# Mutations in a minibinder against Gp39

Target, Gp39: MMGRKCFDKKRIILEDLNFQWEVKKIKKVKNLWNEGTSFKEIVKEVGREEDEVFLLLLHLARKGRIENRVGYIWGMQR

Starting binder: KNKELIKQLLRDLIEFIRQDEAEGLLTAKTTAEGVSSVEAIIEGVEGDLLSDEEFLAKTARVLKAVREGKAALAAQ

Modelled complex:
């Protein structure tokens, strides 16, 4: 049985993951990344699964929408 | 495009996988398979061998395998 009604009708490759993102949440991830926020804190702030956030970061990096930062995934520890 | 950033993120994923093994959350077998798979993705990024869809699908597959491996071990 599929786990989620709406998203399961939209080409779910991984049953537990949703590859669709609200534009506002994508912008929030970008802003947090640019501010030096650690990956774990980004996950908390956007309320998505860790795997979903990690895949988004890779996608944004590949598209040139985020840049290198000091500390990479770990962020600036302020 | 940002190969160095992408490769560093993938190396960070290897670190997360190895940390999970060190904490007893993954078997050595699943860890080795996951790390080997991520290393192959890194090579594909370096050589410009992966489309956008291939890159994301391969990475998502590793993440799924690691998550399932942790769940399976926890159920033991």
């Amino acid at each position: 049985m599929m786990g989620r009604k709406c998203f399961d009708k939209k080409r779910i490759i991984l049953e537990d993951l949703n590859f669709q993102w609200e534009v506002k949440k994508i912008k929030k991830v970008k802003n947090l990344w640019n501010e030096g926020t650690s990956f774990k804190e980004i996950v908390k702030e956007v309320g998505r699964e860790e795997d979903e956030v990690f895949l988004l970061l890779l996608h944004l990096a590949r598209k040139g929408r985020i840049e290198n930062r000091v500390g990479y995934i770990w962020g600036m520890q302020r | 495009k940002n190969k160095e950033l992408i490769k560093q993120l993938l190396r960070d994923l290897i670190e997360f996988i190895r940390q999970d093994e060190a904490e007893g959350l993954l078997t050595a077998k699943t860890t080795a398979e996951g790390v080997s798979s991520v290393e192959a993705i890194i090579e594909g990024v370096e050589g410009d061998l992966l489309s956008d869809e291939e890159f994301l699908a391969k990475t998502a597959r590793v993440l799924k395998a690691v998550r399932e491996g942790k769940a399976a071990l926890a159920a033991q």

Every structure and effect described here is a prediction, and none rests on a binding measurement.

## Variant 1: Q8L

Q8, in binder helix 1, lies against target Y72. Changing it to leucine is predicted to impair binding, so the starting design remains the parent sequence. L8 still touches Y72, and the contacts do not explain the loss.

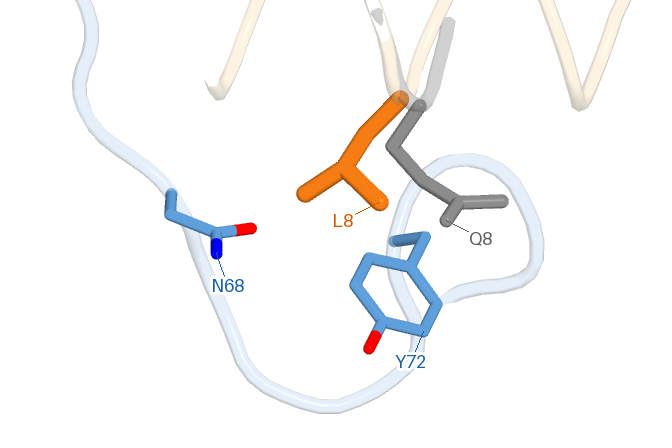
Q8L near target N68 and Y72, with the old side chain gray, the new one orange and target residues blue. Each close-up shows one of several predicted models, with close polar atoms joined by dashes; the description keeps to bonds found in a majority of the models.

## Variant 2: A60L and R67V

In binder helix 3, A60 touches target L55 and R67 forms a salt bridge with target D51. With both mutated, predicted affinity falls sharply. L60 reaches target L14 and F19 as well as L55, but V67 only grazes D51, and binder T59 loses target L58. The missing charge pair, crowding by the leucine, or both could be responsible.

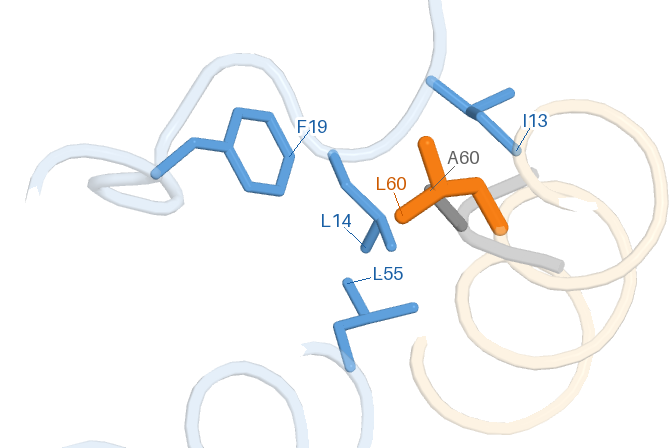
A60L beside target I13, L14, F19 and L55.

## Variant 3: D52I

Isoleucine replaces D52 of helix 3, which rests on target R62 and forms salt bridges with R62 and K63. Predicted binding is reduced. I52 stays against R62 but cannot pair with either positive charge, which probably accounts for the decline.

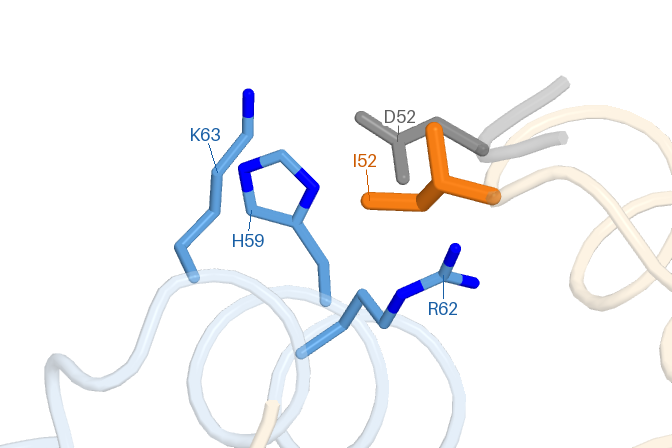
D52I with target H59, R62 and K63.

## Variant 4: L5H and D52Y

L5 of helix 1 sits among target W33, A61, I66, E67, N68 and Y72, while binder D52 pairs with target R62 and K63. The double mutation is predicted to be strongly deleterious. The complex cannot be modelled reliably, so the new contacts are unknown. A polar histidine in a largely hydrophobic pocket and the loss of the acid are both plausible causes.

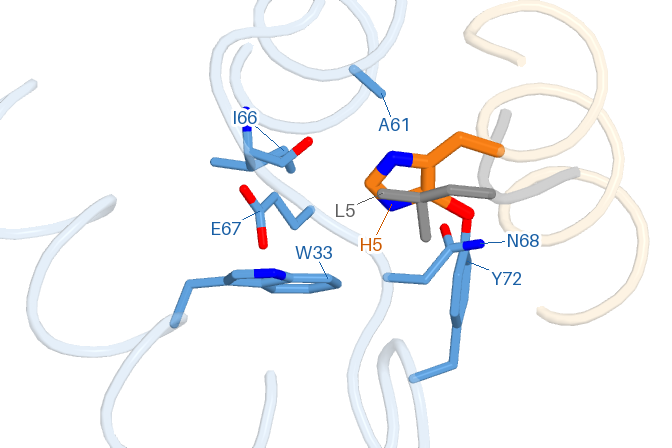
L5H among target W33, A61, I66, E67, N68 and Y72.

## Variant 5: D52N and R67Y

These mutations neutralize binder D52, the partner of target R62 and K63, and binder R67, the partner of target D51. Predicted affinity decreases greatly. N52 hydrogen-bonds to R62, Y67 hardly reaches D51, and binder L10 loses target L58. Neutral polar groups seem to be poor substitutes for these salt bridges, although the cost cannot be divided between the two sites.

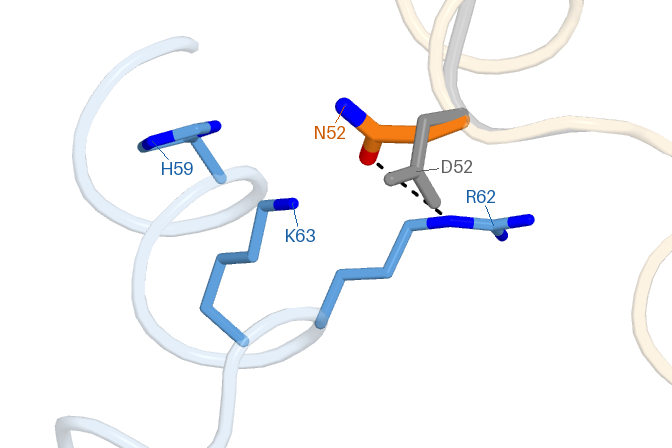
D52N facing target H59, R62 and K63.

## Variant 6: L9W

L9 of helix 1, surrounded by target W33, F54, L58 and I73, becomes tryptophan. This is predicted to impair binding severely, and no dependable placement of the binder emerges. The indole ring is probably too large for a space that accommodates leucine.

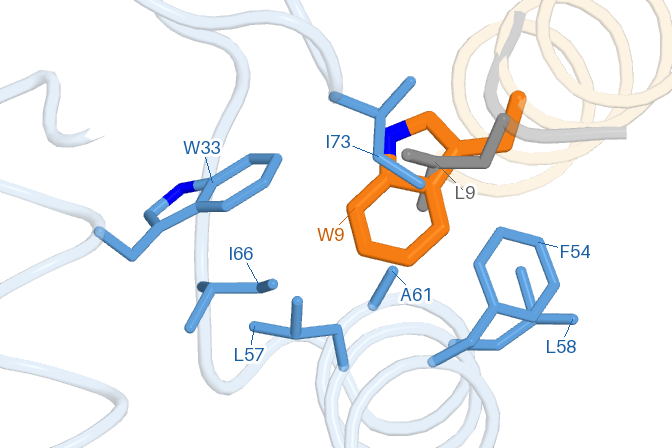
L9W with target W33, F54, L57, L58, A61, I66 and I73.

## Variant 7: L5F

Phenylalanine replaces binder L5 in the pocket formed by target W33, A61, I66, E67, N68 and Y72. Predicted binding is improved, and this variant becomes the parent sequence.

F5 keeps all of those neighbors except Y72. Binder D12 and E15 now touch target W74 in place of binder F16, and binder L9 loses target W33 and F54. The larger nonpolar ring may fill the pocket better, though the shifts along helix 1 could also contribute.

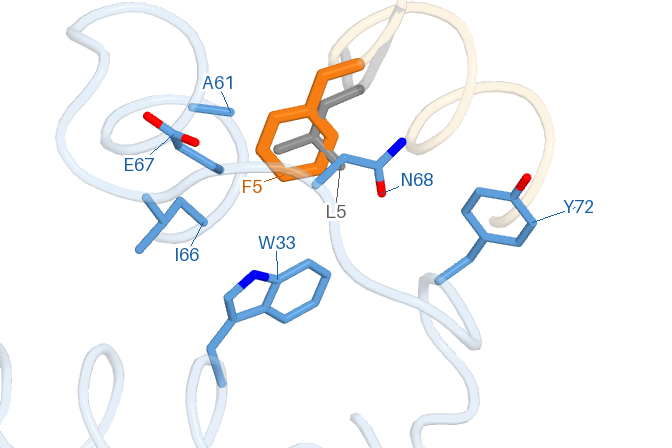
L5F amid target W33, A61, I66, E67, N68 and Y72.

## Variant 8: I6V

I6 of helix 1, which touches target R62 in the parent sequence, is shortened to valine. Predicted affinity rises, and the mutation is carried forward. V6 contacts both A61 and R62 of the target, binder N2 settles against R62, and binder K64 gains a salt bridge with target E15. The smaller side chain may let the helix seat more closely.

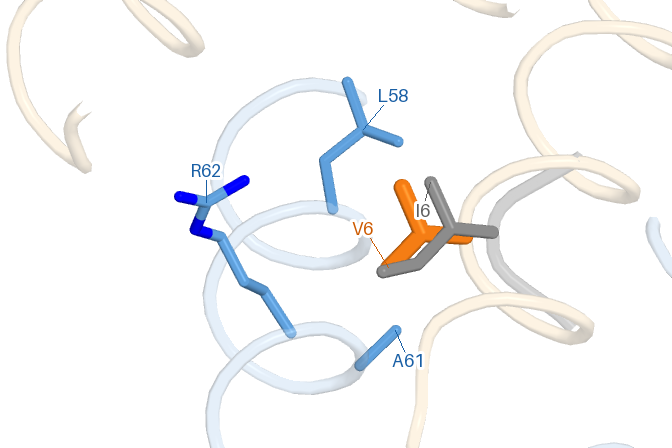
I6V next to target L58, A61 and R62.

## Variant 9: F5L and D52E

Binder F5, in the pocket beside target W33, reverts to leucine, and binder D52, paired with target R62 and K63, lengthens to glutamate. The combination is predicted to be deleterious and is not kept.

L5 regains target Y72, and binder L9 regains target W33 and I73, while binder D12 loses target W74. E52 keeps the R62 salt bridge but trades the one with K63 for a hydrogen bond to target H59. Either a less filled pocket or the displaced charge could explain the result.

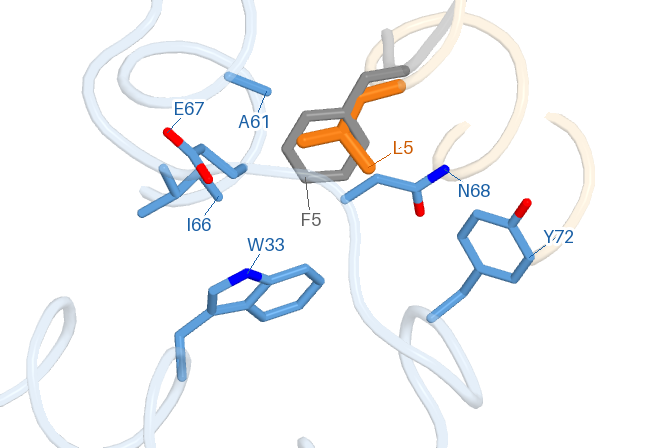
F5L with target W33, A61, I66, E67, N68 and Y72.

## Variant 10: L9N and A60G

Binder L9 touches target L58, and binder A60 touches target L14, E15 and L55. With asparagine and glycine in their places, predicted binding is greatly reduced.

N9 contacts target F54, L58, Y72 and I73 and hydrogen-bonds to the I73 backbone, but binder D12 and N2 lose their hydrogen bonds to the target backbone. G60 scarcely meets target L55. Burying an amide is often costly and glycine tends to destabilize helices, so both mutations may contribute.

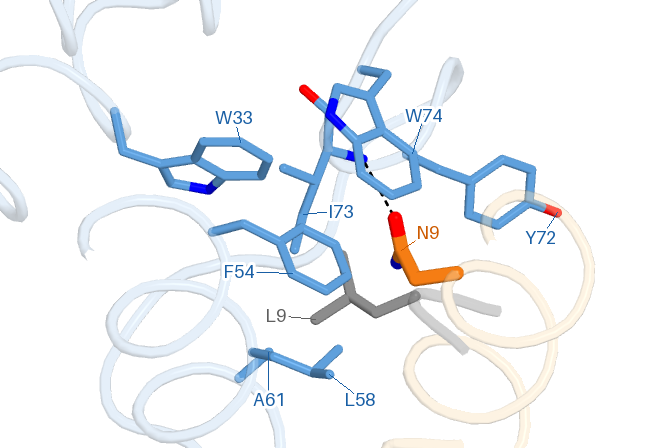
L9N among target W33, F54, L58, A61, Y72, I73 and W74.

## Variant 11: N2P and D52E

N2, at the start of helix 1, hydrogen-bonds to the backbone of target R62, and binder D52 bridges to target R62 and K63. Predicted affinity falls when both are mutated. P2 touches R62 but has no hydrogen-bond donor, and E52 again bonds to target H59 while giving up the K63 salt bridge. Both D52E variants fare worse, which hints that the shorter acid fits better, though neither isolates it.

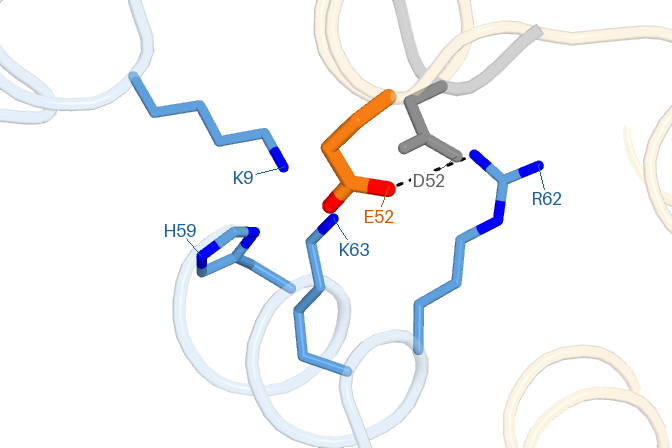
D52E near target K9, H59, R62 and K63.

## Variant 12: S51Y

Tyrosine replaces S51, a binder loop residue that only brushes target R62. Predicted binding is essentially unchanged, and the parent sequence stands. Y51 lies against R62 and hydrogen-bonds to its backbone. Binder D52 loses both salt bridges, although its own backbone now bonds to R62. The new loop contacts may offset the lost charge pairs.

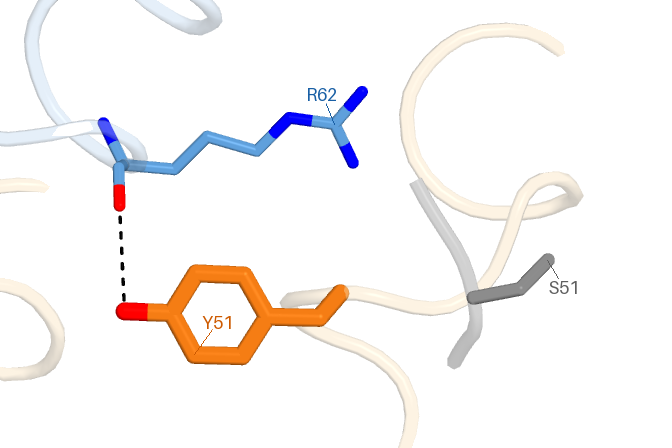
S51Y beside target R62.

## Variant 13: L63N

L63 of helix 3 rests on target D51, F54 and L55. Asparagine here is predicted to impair binding. N63 retains only D51, and binder R61 and K64 no longer lie against target E15. The short polar side chain probably leaves the hydrophobic surface of target F54 and L55 less well covered.

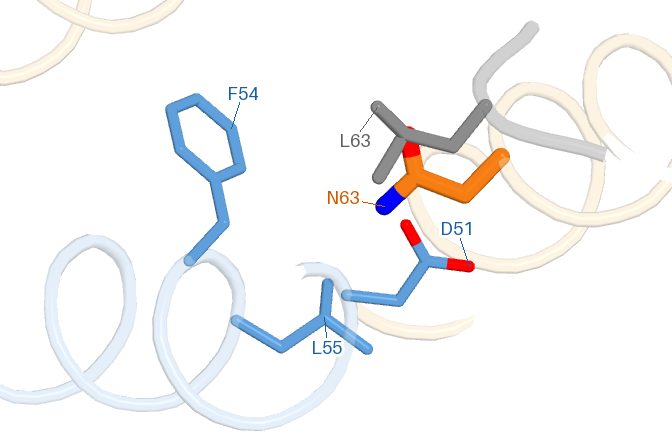
L63N with target D51, F54 and L55.

## Variant 14: F16M and F55L

Two binder phenylalanines change: F16 in helix 1, touching target F39 and I73, and F55 in helix 3, touching target L58 and R62. Predicted affinity increases, and both mutations enter the parent sequence.

M16 contacts target F39 and F54, while binder L55 keeps the neighbors of the old ring. Binder L56 gains target H59, and binder T59 gains target F54. Slimmer side chains may let both helices fit more snugly, but neither mutation can be credited alone.

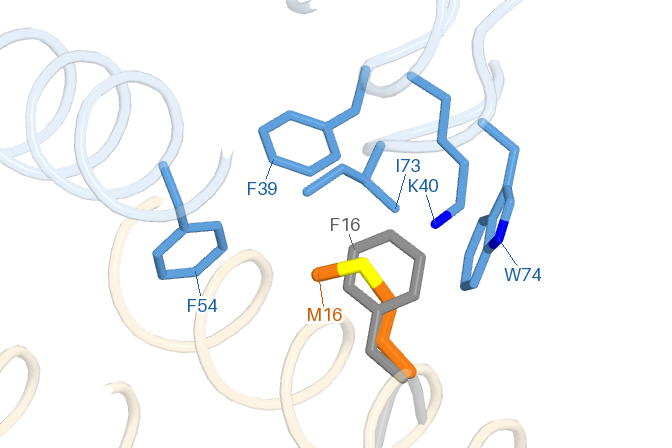
F16M near target F39, K40, F54, I73 and W74.

## Variant 15: L56F and L63R

In helix 3, L56 contacts target L58 and H59, and L63 contacts target D51 and L55. Mutating the pair is predicted to be roughly neutral, and neither change is kept. F56 adds target F19. R63 forms salt bridges with target E50 and D51 and touches target F54 instead of L55. The cost of desolvating these charges may cancel the added contacts.

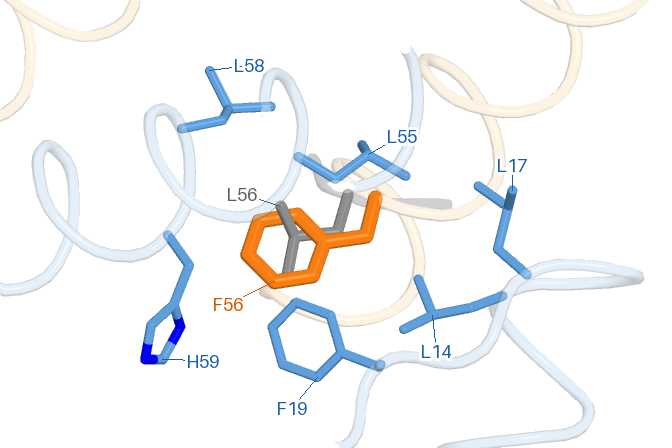
L56F with target L14, L17, F19, L55, L58 and H59.

## Variant 16: L9Q and A60V

Binder L9, against target L58, becomes glutamine, and binder A60, against target L55, becomes valine. Predicted affinity decreases. Both contacts persist, while Q9 adds a hydrogen bond to the backbone of target L57 and V60 reaches target F19. A polar group in hydrophobic surroundings, or a β-branched residue in the helix, may outweigh these additions.

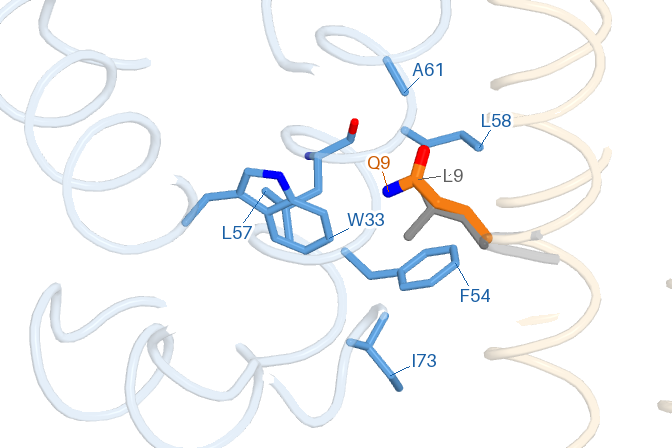
L9Q amid target W33, F54, L57, L58, A61 and I73.

## Variant 17: L56M and T59V

Along helix 3, L56 lies on target L58 and H59, and T59 on target F54, L55 and L58. Methionine and valine leave predicted affinity about level, so the parent sequence is retained. M56 adds target L55, and V59 keeps the neighbors of threonine. Both sites appear to tolerate replacements of similar size.

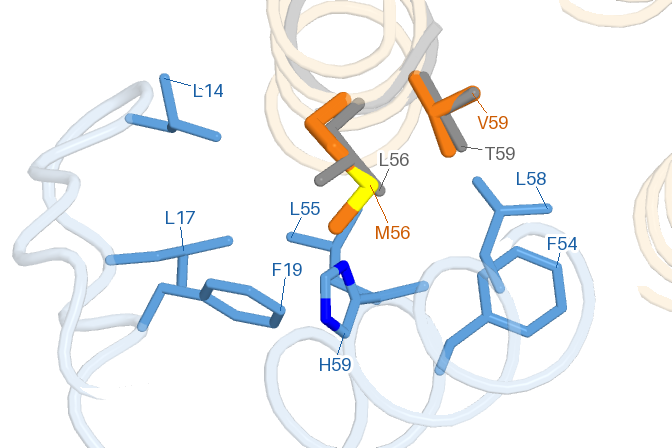
L56M and T59V with target L14, L17, F19, F54, L55, L58 and H59.

## Variant 18: R61F and L63M

R61 of helix 3 has no persistent contact with the target, while binder L63 touches target D51 and L55. The two mutations are predicted to have little effect on binding and are not adopted. F61 likewise finds no stable partner, and M63 contacts target D51 and F54. Methionine probably supplies nonpolar coverage comparable to that of leucine.

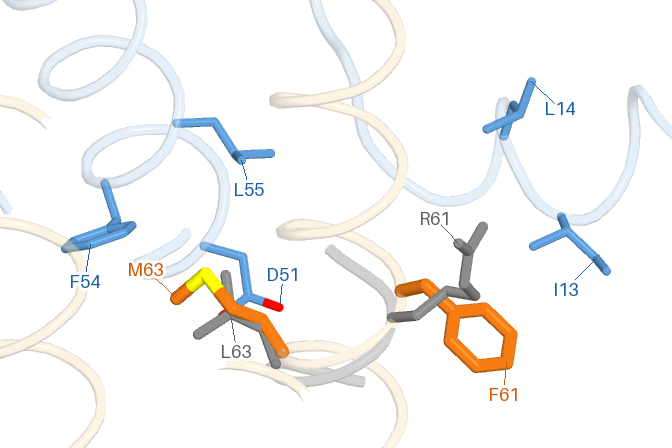
L63M and R61F with target I13, L14, D51, F54 and L55.

## The final sequence

The best design is variant 14, which carries L5F, I6V, F16M and F55L. Its predicted binding is greatly improved over the start, and its interface is modelled with confidence.

Final binder: KNKEFVKQLLRDLIEMIRQDEAEGLLTAKTTAEGVSSVEAIIEGVEGDLLSDEELLAKTARVLKAVREGKAALAAQ

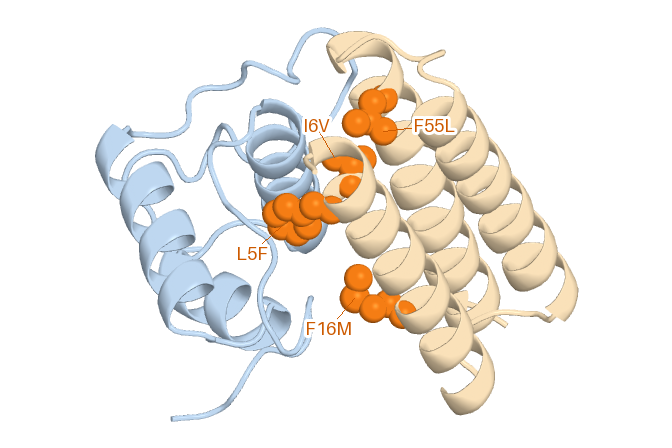
The final complex, with the target pale blue, the binder pale orange and the side chains that differ from the start as orange spheres.

## What the predictions favor against Gp39

The predictions favor two helices laying well-sized hydrophobic side chains over target F54, L55 and L58 and into the pocket beside target W33. On binder helix 1, phenylalanine is preferred to leucine at position 5, and valine to isoleucine at 6. Leucine is the best residue tried at 9, where tryptophan is strongly disfavored and both variants carrying an amide rank lower. Methionine at 16 and leucine at 55 are favored as a pair over phenylalanines.

On binder helix 3, position 63 appears to need a side chain with enough nonpolar length: leucine serves, methionine and arginine are tolerated in double mutants, and asparagine is disfavored. Positions 56 and 59 accept the hydrophobic replacements tried. Alanine is the safest choice at 60, although its alternatives appear only alongside other mutations.

Around this core, binder N2 and D12 hydrogen-bond to the backbone of target R62 and I73, respectively. Binder D52 pairs with target R62 and K63, and binder R67 with target D51. The predictions argue against removing these charges without compensating contacts, against oversized or polar residues in the core, and against assuming that extra contacts alone make a better design.